Nanobody variants against a DUF961 domain-containing protein

The nanobody covered a mixed surface of its target, a DUF961 domain-containing protein. A short helical stretch lay beside several strands and loops, with leucine, valine and proline side chains exposed among charged residues, most of them basic. All structures and outcomes here were computed by a structure prediction model, not measured, and real binding may differ.

Target sequence: MAIKYKIDQHHVCFPTKVLSDKVGRVLNMVIKEDTDNGTVCGKGKYVSFDQYEVADAPAGFEGEILEQAADGNWYVEVKKVDPNAPAILIYEVPEIAETYNSEFTKTSNFFNAATAERTKTVRGLVLTVTDVYELSGDTFDGTPVAGKKVTVEAGSQKHKVSEL

Starting nanobody: QVQLVESGGGLVQPGGSLRLSCAASGRSDDLDNIVSMAWFRQAPGQGLEAVATINFESGRIYYADSVKGRFTISRDNSKNTLYLQMNSLRAEDTAVYYCAALLLGPSFEYYWGQGTLVTVSS

In silico complex, binder last:
Amino acid sequence: MAIKYKIDQHHVCFPTKVLSDKVGRVLNMVIKEDTDNGTVCGKGKYVSFDQYEVADAPAGFEGEILEQAADGNWYVEVKKVDPNAPAILIYEVPEIAETYNSEFTKTSNFFNAATAERTKTVRGLVLTVTDVYELSGDTFDGTPVAGKKVTVEAGSQKHKVSEL
Amino acid sequence: QVQLVESGGGLVQPGGSLRLSCAASGRSDDLDNIVSMAWFRQAPGQGLEAVATINFESGRIYYADSVKGRFTISRDNSKNTLYLQMNSLRAEDTAVYYCAALLLGPSFEYYWGQGTLVTVSS
């Protein structure tokens, strides 16, 4: 397999004011497909100590785009969750901010699935109403604008912007 | 583990007011692990709707658009009690109201009360 040397746009997510992050409650989400930073998924089957399989994005989640941050990311506030079908924010600290060497492409905000014989886990935060997190513009399906609503859909790793 | 008991529901005419209470009880360390509390409601044939939420870590409060300016969530830490003051009630507010507490723990899931019925009717 050839190594890709061009720099791809990557997803950035910061859990700026996320309750589960602030209280130190992080889940380990077992992924079986390539997964991007800032994906919202469901809480699936229990595997073992704090490990749960990724499930489809829950239908009950709704966020609102608040404003653009100084670094160009967008703040999103959680407005609705279904407490019986939790929304889990997948995130990692972006590594791309540490290097931009063209000889080395980092996918620091992109989680490659393990092989079929070996699973891989990523950090997941249970989202609650009043949580605020930051997303890069490329995490949106549609144009992010302050005041617009966002939803998440099964089969997508992006926040879908509504007409509002 | 935590137990939640709602009270204060009943029949009220449109434009009236009700105050719901939710008393949390249980082991002191479980009560100390409550990180958020909320009121949800469910009208017949509808799903659960978050009405009001308070984040104990930050103090941030959320209200559903349908109740903003009419409902007020508050708490009394000394009594482990959550309140919902409901003013200017409308027929659309008729529902079973549930108190919920989010506990810091392995599952990080809500504990639920049994609900209290609010009926707004002439």

Residues are numbered sequentially along each chain, not by an antibody scheme. All mutations were in the nanobody, and each trial was made from, and compared with, the best design so far.

Trial 1 made F108K in CDR3, where the phenylalanine lay against target S20, V23, R25 and V126. The result was a large predicted loss, and the model could not place the nanobody reliably. Lysine probably suited this spot poorly, bringing a positive charge to valines and an arginine.

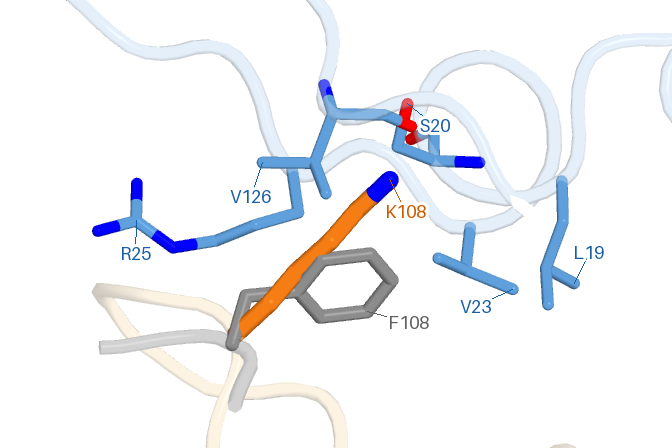
F108K overlaid on the earlier pose near target V23, R25 and V126, with the old side chain gray, the new one orange and target residues blue. These views use one predicted model apiece and draw its polar contacts as dashes; some don't hold up in repeat predictions, and the text doesn't count them.

Trial 2 made T53N in CDR2, at a threonine that only grazed target V129. The modelled interface was about as good as before, and the mutation was not kept. Asparagine sat more closely against V129, but a polar amide presumably gained little from a hydrophobic neighbour.

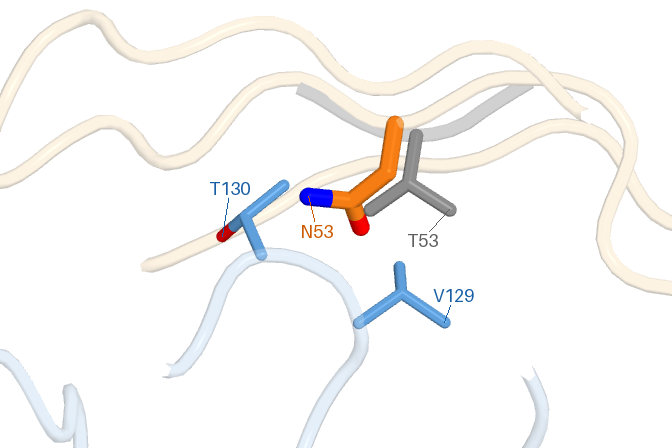
T53N beside target V129 and T130.

Trial 3, V35Y, replaced a CDR1 valine that rested on L19 in the target's helix. By the model, this variant was far less likely to bind. No dependable binding position emerged, perhaps because tyrosine was too bulky for the space beside the helix.

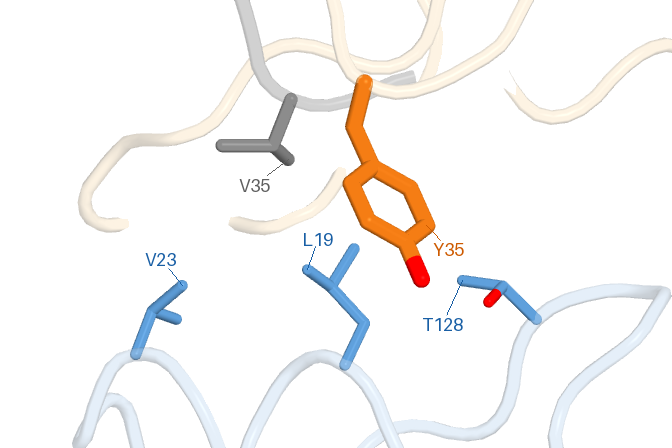
V35Y with target L19, V23 and T128.

Trial 4 tested F108L, exchanging the ring that met target S20, V23, R25 and V126 for leucine. The modelled interface deteriorated, and its geometry became uncertain. The loss was milder than with lysine, which suggested that hydrophobicity helped but could not replace the breadth of an aromatic ring.

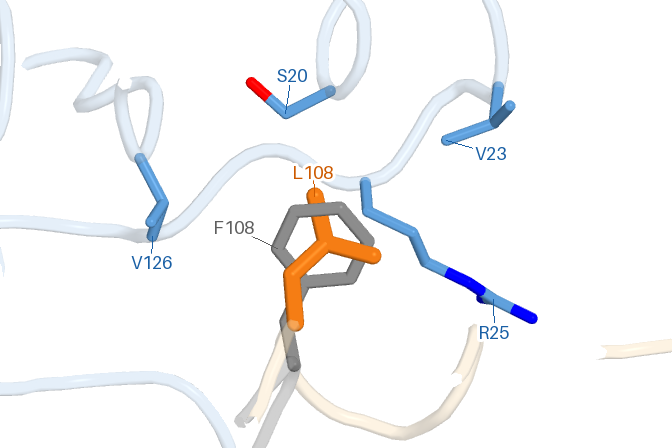
F108L among target S20, V23, R25 and V126.

In trial 5, E57Q changed a CDR2 glutamate lying against target K22. It was predicted to destabilize the complex greatly, leaving no trustworthy contacts to inspect. Glutamine is similar in size but neutral, so attraction to the lysine may have mattered, although no salt bridge had been modelled there.

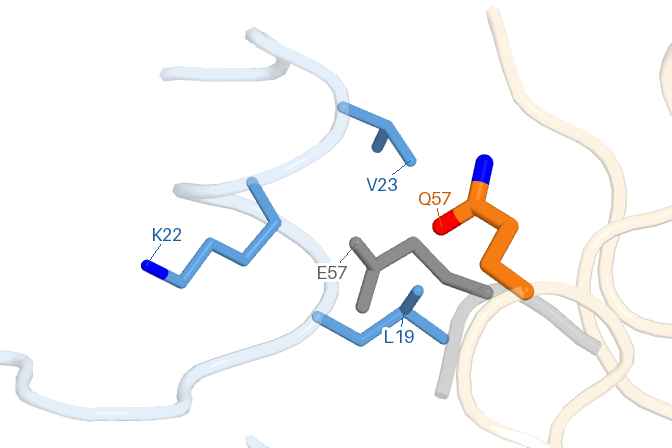
E57Q overlaid on the earlier pose near target L19, K22 and V23.

Trial 6 made Y62K in CDR2. The tyrosine had touched target K79, V129 and T130 and hydrogen-bonded to the K79 backbone. A large predicted loss followed, with the nanobody's position unresolved. Lysine probably gave poorer nonpolar cover while setting a like charge beside K79.

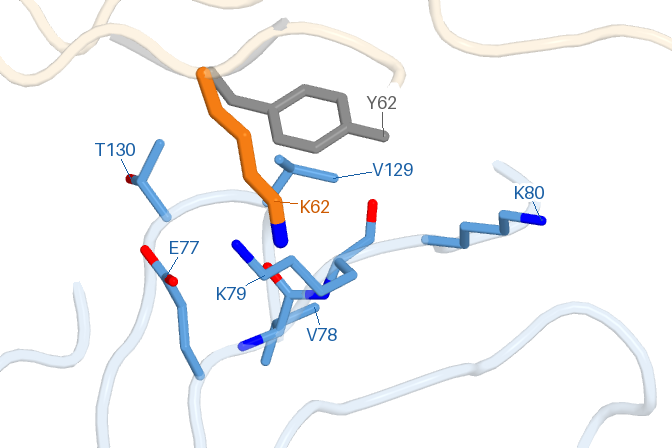
Y62K overlaid on the earlier pose near target E77, K79, V129 and T130.

Trial 7, V35W, put tryptophan in place of the valine touching target L19. The modelled interface deteriorated sharply and had no well-defined arrangement. As with tyrosine, crowding against the helix was a plausible cause.

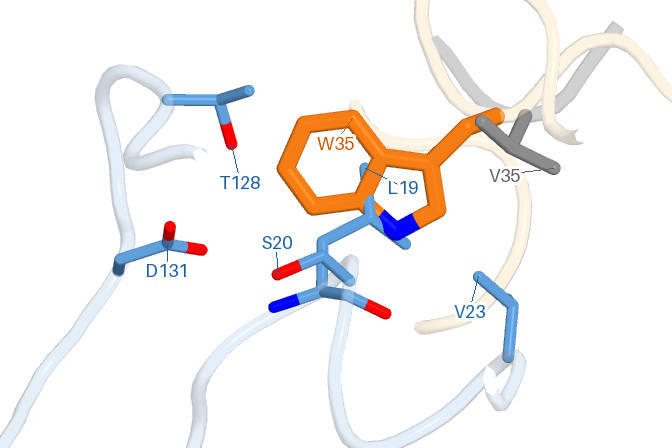
V35W overlaid on the earlier pose near target L19, S20 and V23.

Trial 8 combined E57D with P106S. The glutamate had contacted target K22, and the backbone of the CDR3 proline had hydrogen-bonded to target R25. The pair made binding less likely, by the model, and the placement doubtful. Aspartate's shorter reach or a more flexible loop could have been responsible, but the effects were not separated.

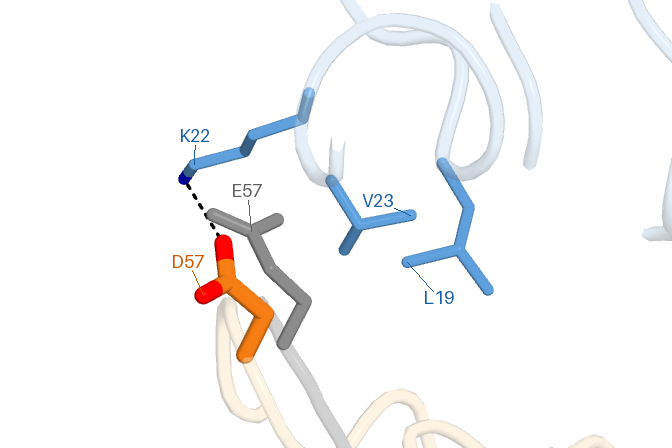
E57D beside target L19, K22 and V23.

Trial 9 made G105Q in CDR3, at a glycine whose backbone hydrogen-bonded to target R25. The modelled interface improved, and this became the best design so far. Glutamine itself only brushed R25, while the backbone of nanobody L104 took up a hydrogen bond to that arginine and nanobody F108 lost contact with target V23. Replacing a flexible glycine may have favored a different loop shape, since the new side chain's contacts explained little.

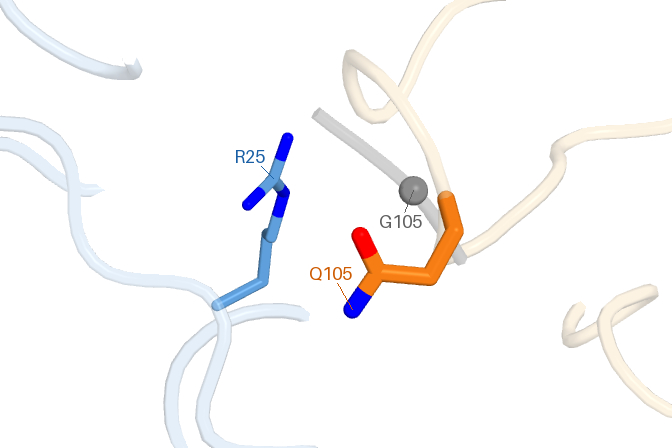
G105Q next to target R25.

Trial 10 paired Y62F with Y110L. Nanobody Y62 had hydrogen-bonded to the backbone of target K79 and touched V129 and T130, while Y110, in CDR3, lay on target P83. Together the mutations were predicted to destabilize the complex severely, and no reliable arrangement was found. Either the missing hydroxyl at 62 or the missing ring over the proline might have contributed.

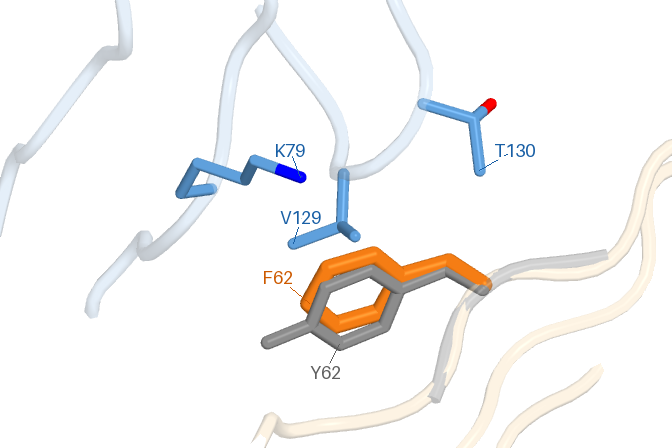
Y62F overlaid on the earlier pose near target K79, V129 and T130.

In trial 11, V35T and Y110I altered the residues touching target L19 and P83, respectively. The model rated this variant much less likely to bind and could not settle on its position. Threonine added polarity to a hydrophobic contact and isoleucine removed a flat aromatic face, so either was a possible cause.

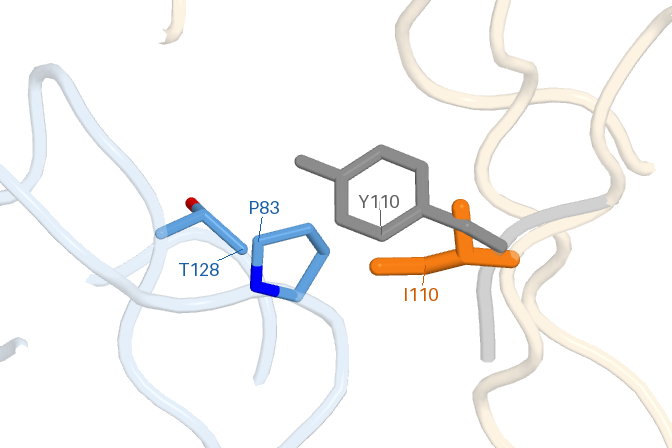
Y110I overlaid on the earlier pose near target P83 and T128.

Trial 12 made S107R and F108N in CDR3. The serine had only light contact with target R25 and K43, whereas the phenylalanine covered target L19, S20, R25 and V126. The predicted loss was large, and the new contacts were uncertain. Removing the ring was a likely cause given the earlier trials, though arginine may also have been repelled by its basic neighbours.

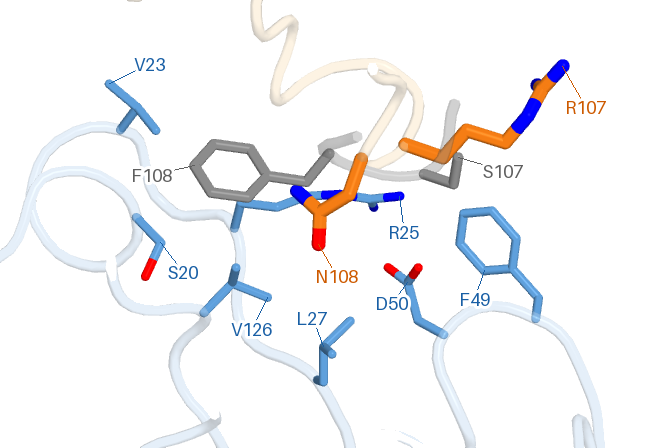
S107R and F108N overlaid on the earlier pose near target S20, V23, R25 and V126.

Trial 13 combined S36L in CDR1 with L104A in CDR3. The serine had scarcely reached target L19, and the leucine had leaned on target V23 and R25, with a backbone hydrogen bond to R25. This brought a predicted gain, and both mutations were carried forward with G105Q. Nanobody L36 now pressed against L19, and A104 kept the backbone bond. Elsewhere, nanobody N55 gained a hydrogen bond to target T130, F108 regained target V23, and Y62 lost contact with T130. Fuller burial of L19 seemed a likely reason, but this trial alone could not assign the credit.

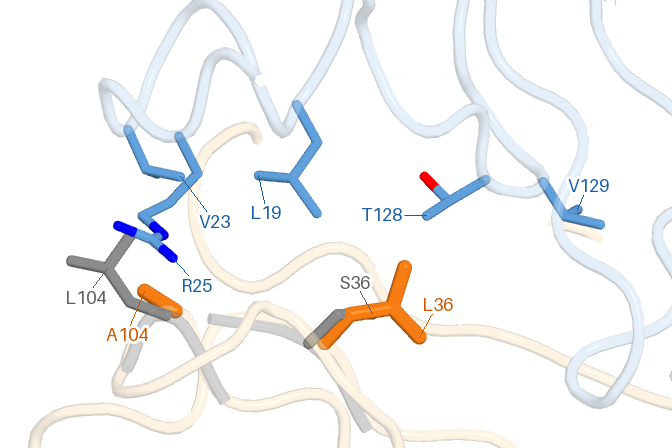
S36L and L104A with target L19, V23, R25 and T128.

Trial 14, Y62L, replaced the tyrosine that now touched target K79 and V129 and hydrogen-bonded to the K79 backbone. It was predicted to stabilize the complex and joined the best design so far. Leucine gave up the hydrogen bond but fitted against target E77, K79, V129 and T130, while a salt bridge from nanobody E109 to target K43 disappeared. A close nonpolar fit apparently counted for more than those polar links.

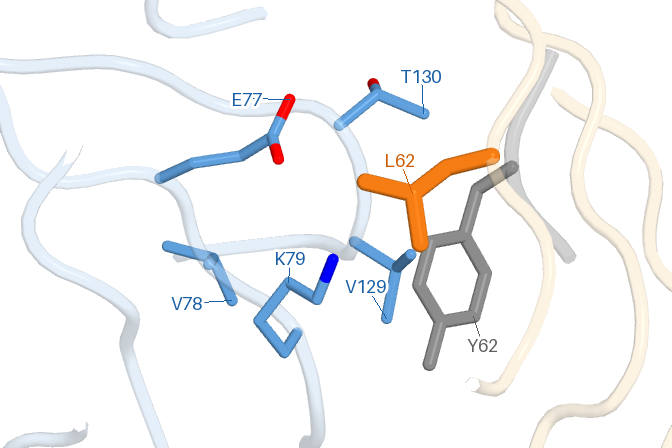
Y62L among target E77, K79, V129 and T130.

Trial 15 made A104L, restoring leucine where the alanine by then touched target V23 and held the backbone bond to R25. The variant was about equally likely to bind, by the model, so alanine stayed. Leucine contacted V23 and R25 without that bond. Target T128 gained contact with nanobody L36 but lost L102 and F108, and F108 also left target V23. Target K79 formed a salt bridge with nanobody D65 but came near the like charge of nanobody K68. The even result suggested that S36L had supplied most of the gain in trial 13.

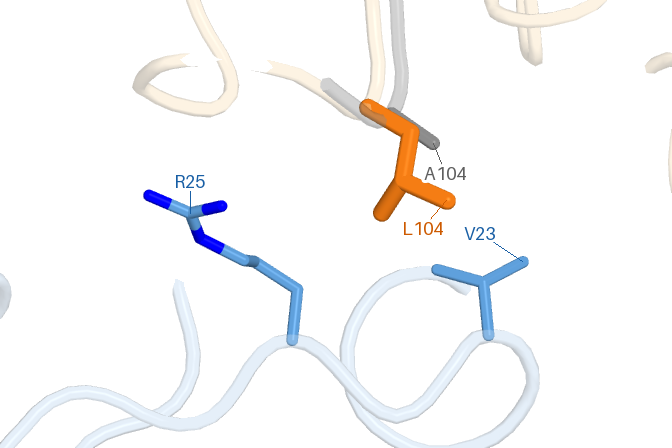
A104L beside target V23 and R25.

Trial 16 paired V35F with E57Q. The valine had touched target L19, and the glutamate both L19 and K22. The modelled interface deteriorated greatly. Both new side chains met target L19 and V23, but the K22 contact was gone. E57Q alone had caused a large predicted loss earlier and may have done so again, leaving the phenylalanine's share unknown.

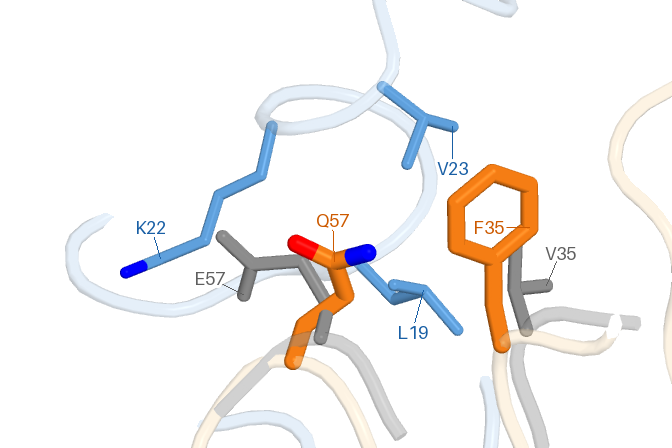
V35F and E57Q with target L19, K22 and V23.

Trial 17 made Y110H, at the tyrosine resting on target P83. A large predicted loss resulted, with no credible placement of the nanobody. Proline often stacks well on aromatic faces, and histidine's smaller, more polar ring probably covered it less effectively.

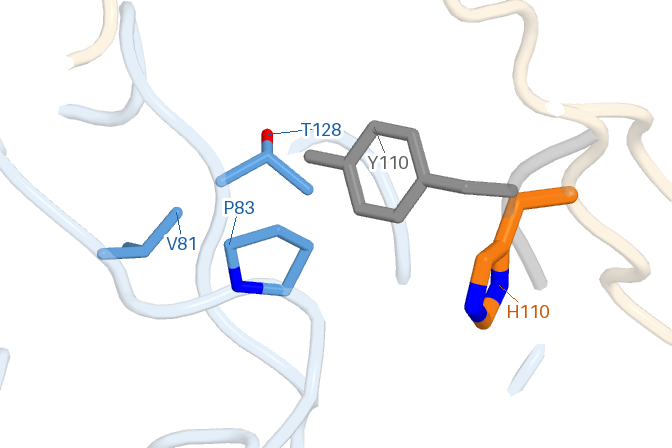
Y110H overlaid on the earlier pose near target V81, P83 and T128.

The best design overall came from trial 14 and carried S36L, Y62L, L104A and G105Q. By the model, it was far more likely to bind than the starting nanobody, and its interface was predicted with confidence.

Final nanobody: QVQLVESGGGLVQPGGSLRLSCAASGRSDDLDNIVLMAWFRQAPGQGLEAVATINFESGRILYADSVKGRFTISRDNSKNTLYLQMNSLRAEDTAVYYCAALLAQPSFEYYWGQGTLVTVSS

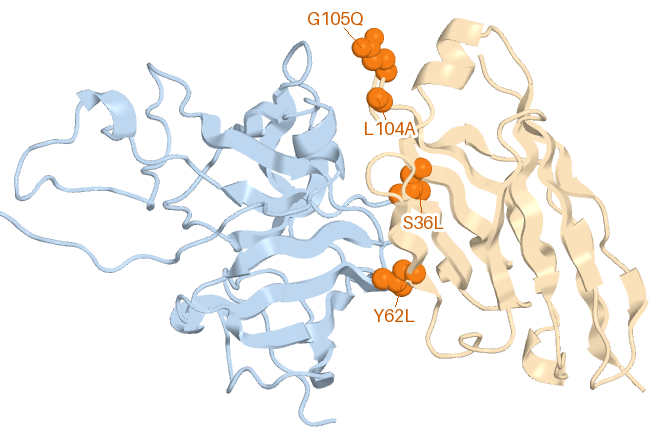
The whole final complex, with the target pale blue, the nanobody pale orange and side chains that differ from the start as orange spheres.

Against this target, the predictions favored hydrophobic side chains matched in size to each patch. These were phenylalanine at nanobody position 108, spanning the target's helix and V126, valine at 35 and leucine at 36 against target L19, and leucine at 62 between target K79 and V129. Tyrosine at 110 covered target P83, alongside the unvaried framework residues F40 and W112.

Among polar residues, the predictions favored glutamate at 57 near target K22 and glutamine over glycine at 105, in a CDR3 whose backbone hydrogen-bonded to target R25. Position 53 tolerated threonine or asparagine, and 104 alanine or leucine. They argued against lysine at 62 or 108, tyrosine or tryptophan at 35, removing the charge at 57, and smaller or more polar replacements for the rings at 108 and 110.